The binder covers a mostly helical surface of a core-binding (CB) domain-containing protein from Oscillospiraceae, where tyrosines lie among lysines, asparagines and acidic side chains. Every structure and binding outcome here is a computed prediction, and none is measured.

Target: MEELFKEWLANHTTLSANSVYKYSRAIVSISNDMISEKVLSASLYTITSSGDLTPLIKEIYSNASFMQKDKRGNKMYSNALNHYYDFLKER

Starting nanobody: QVQLQESGGGLVQAGGSLRLSCAVSGIIVSRYNMYWYRQAPGKQRELVAIIIRGGLTVYADSAKGRFTISRDNTKNTVYLQMDNLKPEDTAVYYCNAGVDFDDYWGQGTQVTVSS

Co-folded model of the target and the binder:
Amino acid sequence: MEELFKEWLANHTTLSANSVYKYSRAIVSISNDMISEKVLSASLYTITSSGDLTPLIKEIYSNASFMQKDKRGNKMYSNALNHYYDFLKER
Amino acid sequence: QVQLQESGGGLVQAGGSLRLSCAVSGIIVSRYNMYWYRQAPGKQRELVAIIIRGGLTVYADSAKGRFTISRDNTKNTVYLQMDNLKPEDTAVYYCNAGVDFDDYWGQGTQVTVSS
């Protein structure tokens, strides 16, 4: 899914190659943190539908550690989740 | 050019209600996360509510059960309905959008809650 997500970002946005890479890796970083917090059981890249992603996003946003991470990252992680949602919805 | 303009602030008695509006131009609000922040005198700006692309809503603990964020896609406008207002809700309220690495803020609207 990561390679498909990068390809989709490159083709459907005006993001630079560096930003595409950062967003694709942000999904890994979110996944690892949320697995450690026991919010997730597996990487978000195992989620292949926007309908399955939606309840997980709500749980992630309810996690204080994620919100602190996202604040420090100037919304990079929340923006990555928004892009991943769009990818799943529009593929 | 992205512009955010808040309105609807004012003076209200404790227990009362206000609805804040954020009129947005230059982006489509349904495609981005939209935020309400507030800043009381001498305090750091704090998050109040988020409406995420797809319509999910997230609230700070201070806002849960009393405030409701919503949007009207036909008017490209975001709202904050504030009920059961308390003096500690007194602050300047800011509308905000993060568009990738760009961060856009409105000018703010004053809410003052008297006892």
């Amino acid at each position: 899914m990561e390679e498909l997500f990068k390809e989709w970002l490159a083709n459907h946005t005006t993001l630079s190659a560096n930003s595409v890479y950062k967003y694709s890796r942000a999904i890994v970083s979110i996944s690892n943190d949320m697995i450690s917090e026991k919010v997730l059981s597996a990487s978000l890249y195992t989620i292949t539908s926007s309908g399955d992603l939606t309840p997980l996003i709500k749980e992630i946003y309810s996690n204080a550690s994620f919100m602190q991470k996202d604040k420090r990252g100037n919304k990079m992680y929340s923006n990555a989740l928004n892009h991943y949602y769009d990818f799943l919805k529009e593929r | 050019q992205v512009q955010l303009q808040e309105s609807g602030g004012g003076l209200v008695q404790a227990g009362g209600s206000l609805r804040l509006s954020c009129a947005v131009s230059g982006i489509i609000v349904s495609r981005y996360n939209m935020y309400w922040y507030r800043q009381a005198p001498g305090k750091q700006r704090e998050l109040v509510a988020i409406i995420i692309r797809g319509g999910l809503t997230v609230y700070a603990d201070s806002a849960k059960g009393r405030f409701t964020i919503s949007r009207d896609n036909t008017k490209n406008t975001v709202y904050l309905q504030m009920d059961n207002l308390k003096p500690e809700d007194t602050a300047v309220y800011y509308c905000n959008a993060g568009v990738d690495f760009d961060d856009y803020w409105g000018q703010g609207t004053q809410v003052t809650v008297s006892s």

Numbering runs sequentially along each chain, with no antibody scheme. Each trial mutates the incumbent, the best design so far, and is compared with it.

Trial 1 makes Val58Leu in CDR2, where the valine rests against target Tyr61. The predicted result is an improvement in binding, and the variant becomes the incumbent. Leucine meets the same ring, perhaps more snugly with its longer reach. CDR3 contacts also shift, with backbone hydrogen bonds gained to target Asn79 and Tyr23 and a hydrogen bond lost to target His83.

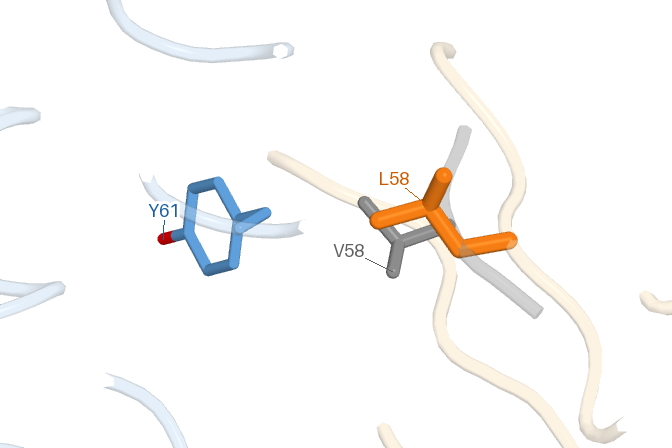
Val58Leu beside target Tyr61, with the old side chain gray, the new one orange and target residues blue. Only one of the repeated predictions is pictured each time, with dashes for its possible hydrogen bonds; the text counts only contacts that most of the models share.

Trial 2 pairs Phe101Met with Asp102Thr in CDR3. Phe101 lies against target Ser19, Lys22, Tyr23 and Met76 and makes a backbone hydrogen bond to target Asn74, which Asp102 grazes. In this variant the modelled interaction is weakened. Methionine keeps the packing partners, but both contacts with Asn74 disappear, which may explain the decline.

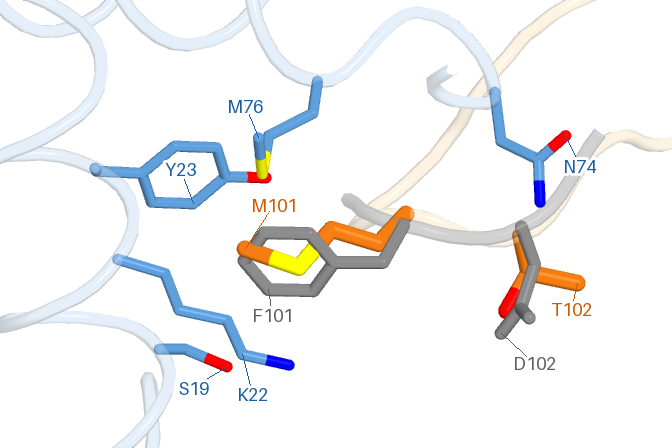
Phe101Met and Asp102Thr with target Ser19, Lys22, Tyr23, Asn74 and Met76.

Trial 3 combines Ile52Val, Arg53Asn and Gly54Thr in CDR2. Ile52 contacts target Tyr61, Arg53 lies along target Asn82 and pairs with target Asp86, and Gly54 has no stable partner. The set is computed to be affinity-enhancing and is carried forward. Val52 keeps Tyr61, Asn53 hydrogen-bonds to Asn82, and Thr54 reaches target Tyr85. Together these plausibly outweigh the lost salt bridge.

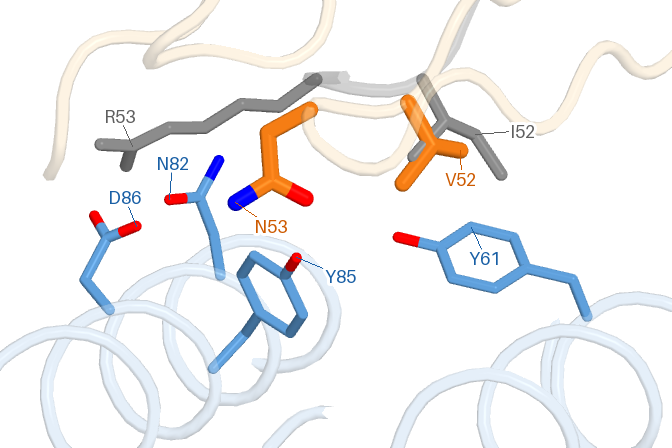
Arg53Asn and Ile52Val with target Tyr61, Asn82, Tyr85 and Asp86.

Trial 4 makes Tyr35Asp in CDR1 and Leu58Gln in CDR2, replacing residues that lean on target Lys75 and Tyr61, respectively. The pair seems to hurt predicted binding badly. No reliable binding pose emerges, so new contacts cannot be read. Removing nonpolar surface at both sites is a possible cause.

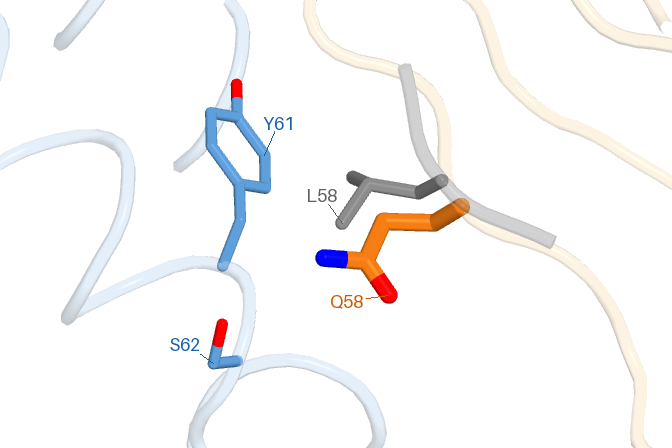
Leu58Gln with target Tyr61 and Ser62.

Trial 5 puts Asn96Trp and Phe101Trp into CDR3. Asn96 hydrogen-bonds to target Lys75, and Phe101 covers target Ser19, Tyr23 and Met76. The expected result is a large loss of binding. Trp101 adds a hydrogen bond to Ser19, but Trp96 merely presses against Lys75, and binder Asp103 loses its salt bridge to that lysine. Depriving the charge of its polar partners probably costs more than the rings repay.

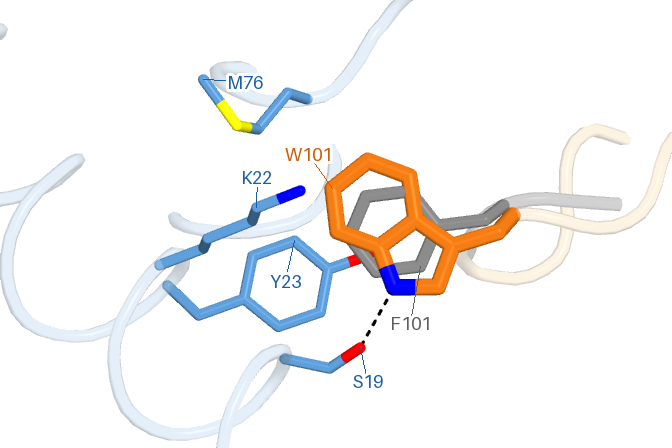
Phe101Trp with target Ser19, Lys22, Tyr23 and Met76.

Trial 6 combines Val52Trp, Asn53Arg and Phe101Asp. Val52 touches target Tyr61, Asn53 bonds to target Asn82, and Phe101 occupies the patch around target Tyr23. The modelled interaction is greatly weakened, and the binder cannot be placed with confidence. Tryptophan may crowd a site that accepts valine and isoleucine, though the two new charges could also matter.

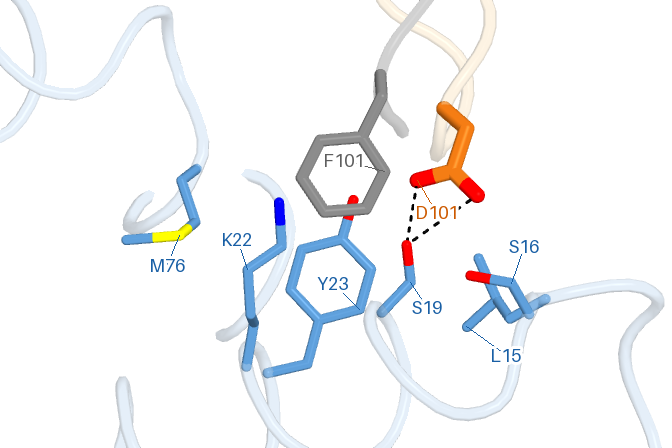
Phe101Asp with target Leu15, Ser19, Lys22, Tyr23 and Met76.

Trial 7 spans all three CDRs with Tyr32Leu, Thr54Ser and Asp103Gly. Tyr32 brushes target Asn82, Thr54 sits against target Tyr85, and Asp103 pairs with target Lys75. The change is predicted to be strongly affinity-reducing. Leu32 and Ser54 keep their partners, while Gly103 gives up the salt bridge. That loss is a likely contributor, even though binder Tyr37 now hydrogen-bonds to Lys75.

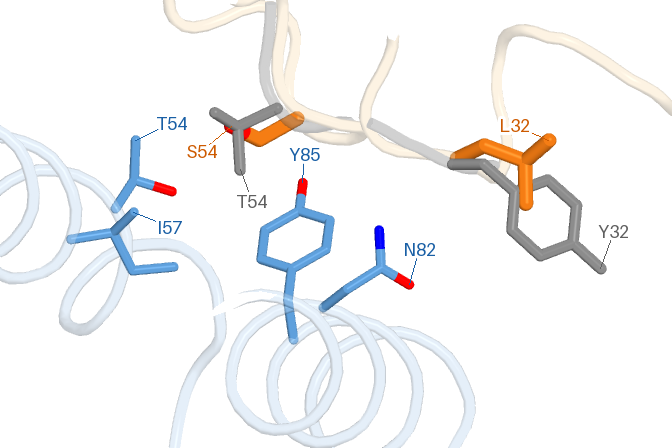
Thr54Ser and Tyr32Leu with target Thr54, Ile57, Asn82 and Tyr85.

Trial 8 makes Tyr35Arg, Ile50Val and Gly98Arg. Tyr35 flanks target Lys75, Ile50 in CDR2 just reaches target Met67, and Gly98 in CDR3 skims target Lys75 and Asn79. The trio appears to hurt computed binding severely. The pose becomes uncertain, possibly because two arginines near Lys75 bring both crowding and charge repulsion.

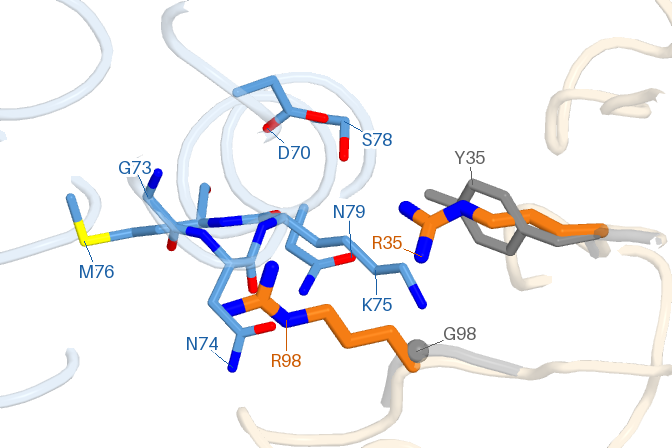
Gly98Arg and Tyr35Arg, laid onto the earlier design's pose, with target Asp70, Lys75, Ser78 and Asn79.

Trial 9 pairs Tyr35His with Ile50Glu, altering the same contact with target Lys75 and light touch on target Met67. Were the binder to take on both, the predicted result would be a steep loss of binding. There is no dependable pose to inspect. Histidine may shelter the lysine less well than tyrosine, and glutamate may suit a methionine neighbour poorly.

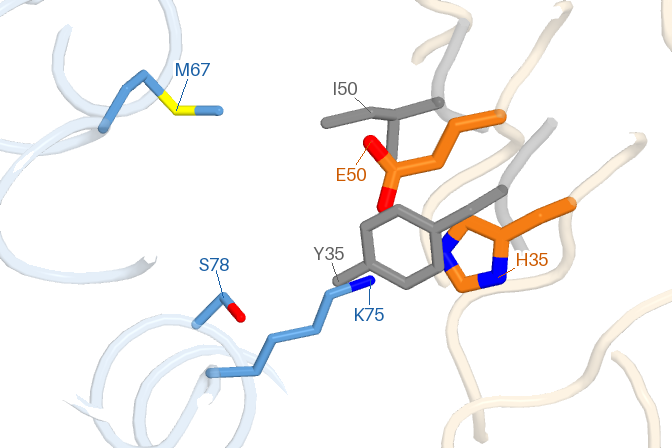
Tyr35His and Ile50Glu with target Met67, Lys75 and Ser78.

Trial 10 makes Val99Ile and Phe101Gly in CDR3. Val99 has no lasting contact, whereas Phe101 lies over target Ser19, Tyr23 and Met76. The modelled interaction is strengthened, and this variant becomes the incumbent. Ile99 only grazes target Asn79, Gly101 holds no contact, and the backbone hydrogen bond to Asn79 passes from binder Asp100 to Gly98. These contacts do not explain the gain; glycine may let the loop settle more comfortably.

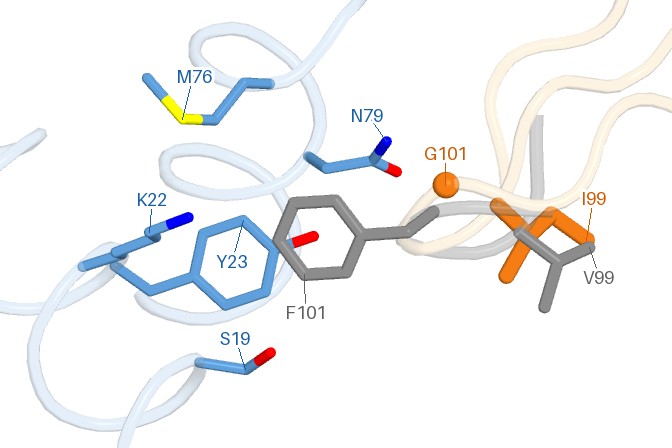
Phe101Gly and Val99Ile with target Ser19, Lys22, Tyr23, Met76 and Asn79.

Trial 11 combines Arg31Phe, Leu56Ile and Leu58Met. Arg31 in CDR1 forms a salt bridge with target Glu90, both CDR2 leucines meet target Tyr61, and Leu56 also touches target Lys58. The set is computed to be sharply affinity-reducing. Phe31 only brushes target Asn82, Ile56 leaves Tyr61, and Met58 contacts target Tyr61 and Ser62. The lost ion pair and thinner cover on Tyr61 may both count.

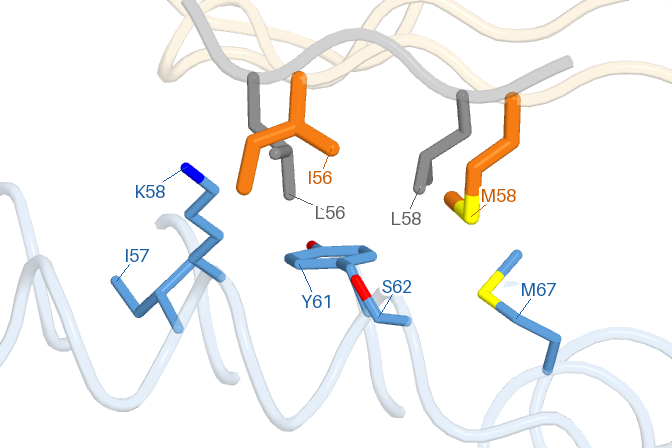
Leu56Ile and Leu58Met with target Ile57, Lys58, Tyr61, Ser62 and Met67.

Trial 12 makes Asn96Gly at the CDR3 residue that hydrogen-bonds to target Lys75. It seems to hurt predicted binding heavily, leaving no trustworthy pose. Because the mutation stands alone, the loss belongs to this position, and the bond to the lysine is probably what the asparagine contributes.

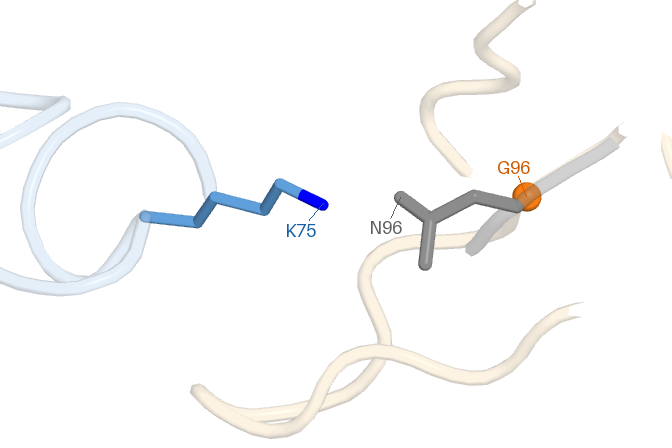
Asn96Gly, laid onto the earlier design's pose, with target Lys75.

Trial 13 pairs Arg31Lys with Thr54Tyr, at the binder residues that meet target Glu90 and Tyr85, respectively. The expected result is a large drop in binding. Tyr54 keeps Tyr85, reaches target Ile57 and hydrogen-bonds to the backbone of target Thr54, but Lys31 loses the salt bridge and binder Leu56 slips off target Tyr61. Lysine may lack arginine's reach, and the bulky ring may displace CDR2.

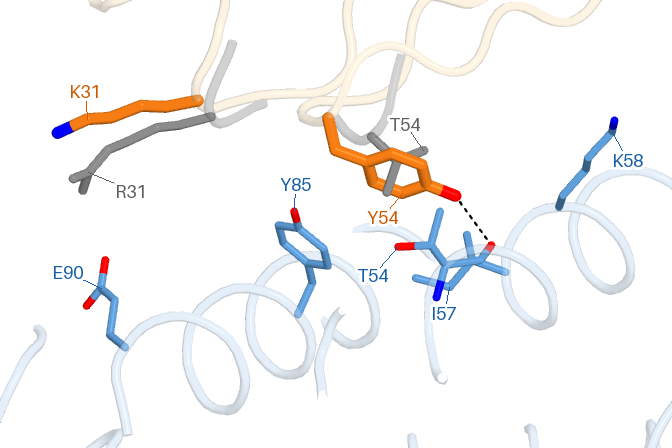
Thr54Tyr and Arg31Lys with target Thr54, Ile57, Lys58, Tyr85 and Glu90.

Trial 14 makes Asn53Arg and Thr54Gly, both reversions, along with Ile99Gln. Asn53 contacts target Asn82, Thr54 contacts target Tyr85, and Ile99 skims target Asn79. The modelled interaction is much weakened. Arg53 pairs with target Asp86 and Glu90, and Gly54 makes backbone hydrogen bonds to target Asp86 and Lys89. However, binder Arg31 loses Glu90, and binder Asn33 loses its hydrogen bonds to target Tyr61 and Asn82. The new bonds appear to come at the expense of more valuable ones.

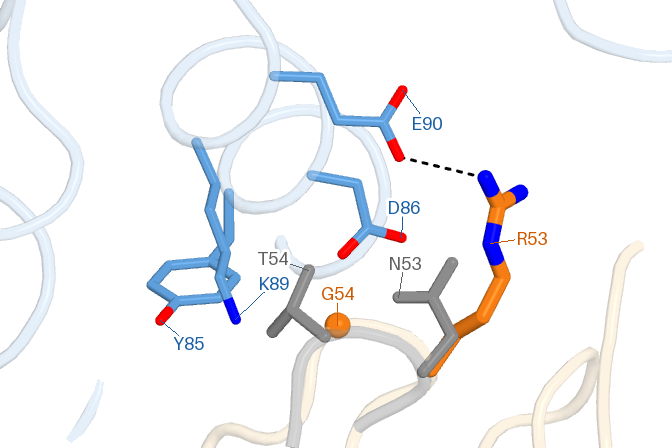
Asn53Arg and Thr54Gly, with the old binder laid onto the new pose, beside target Tyr85, Asp86, Lys89 and Glu90.

Trial 15 combines Asn33Gly, Leu56Glu and Leu58Met. All three old residues engage target Tyr61, while Asn33 also bonds to target Asn82 and Leu56 touches target Lys58. The combination looks very damaging to predicted binding, and the binder finds no settled placement. Disturbing several partners of Tyr61 at once is a plausible reason.

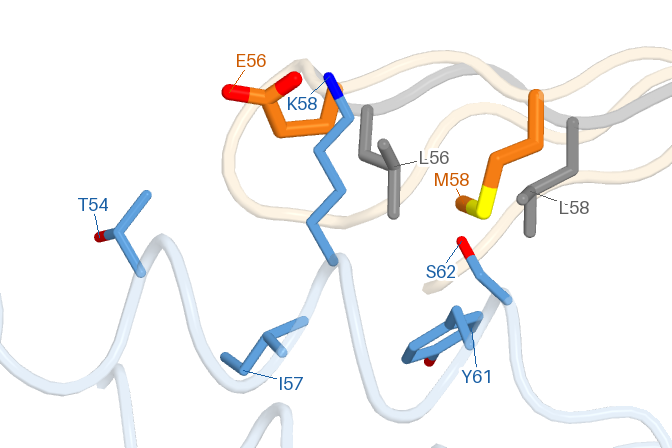
Leu56Glu and Leu58Met with target Thr54, Ile57, Lys58, Tyr61 and Ser62.

Trial 16 pairs Leu58Met with Asp100Tyr. Leu58 rests on target Tyr61, while Asp100 in CDR3 nestles against target Leu15 and Tyr23 and hydrogen-bonds to target Tyr23 and His83. The change is computed to be strongly affinity-reducing. Met58 keeps Tyr61, and Tyr100 spreads over target Tyr23, Asn74, Lys75, Met76 and Asn79 without those hydrogen bonds. Broad packing may be a poor substitute for them, although methionine could share the blame.

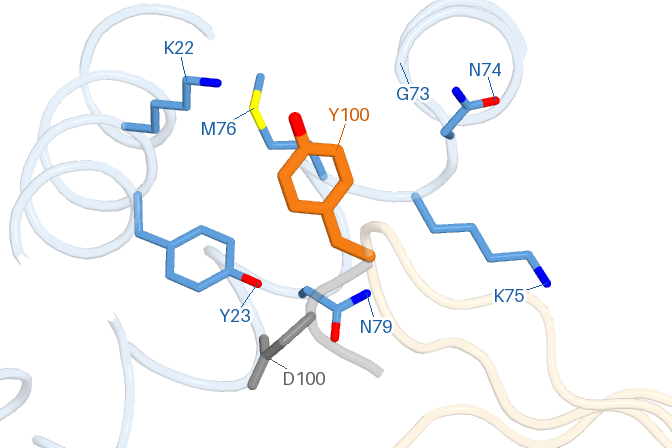
Asp100Tyr with target Tyr23, Asn74, Lys75, Met76 and Asn79.

The best design overall is the incumbent from trial 10, carrying Ile52Val, Arg53Asn, Gly54Thr, Val58Leu, Val99Ile and Phe101Gly. It is predicted to bind far better than the start, with a confidently modelled interface.

Final nanobody: QVQLQESGGGLVQAGGSLRLSCAVSGIIVSRYNMYWYRQAPGKQRELVAIIVNTGLTLYADSAKGRFTISRDNTKNTVYLQMDNLKPEDTAVYYCNAGIDGDDYWGQGTQVTVSS

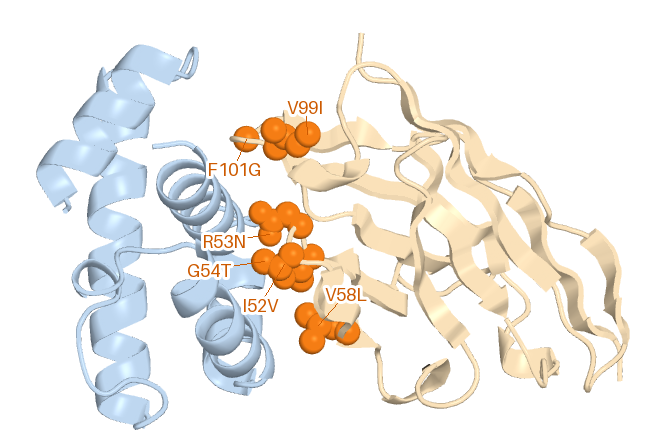
The final complex, with the target pale blue, the binder pale orange and side chains that differ from the start as orange spheres.

The predictions favor a binder that surrounds target Tyr61 and Lys75. The tyrosine takes aliphatic packing from binder Val52, Leu56 and Leu58, plus a hydrogen bond from Asn33. The lysine takes an aromatic flank from binder Tyr35, a hydrogen bond from Asn96 and a salt bridge from Asp103. Around them, the favored binder has arginine at 31 for target Glu90, compact residues at 53 and 54 for target Asn82 and Tyr85, and aspartate at 100 for target Tyr23 and His83. Position 101 needs no side chain, at least alongside Ile99.

Only the preferences for binder Leu58 and Asn96 rest on single mutations; the others are inferred from combinations. With that limit, the predictions argue against stripping target Lys75 of its partners, putting polar residues in place of the leucines around target Tyr61, and adding large rings or new salt bridges that displace existing polar contacts.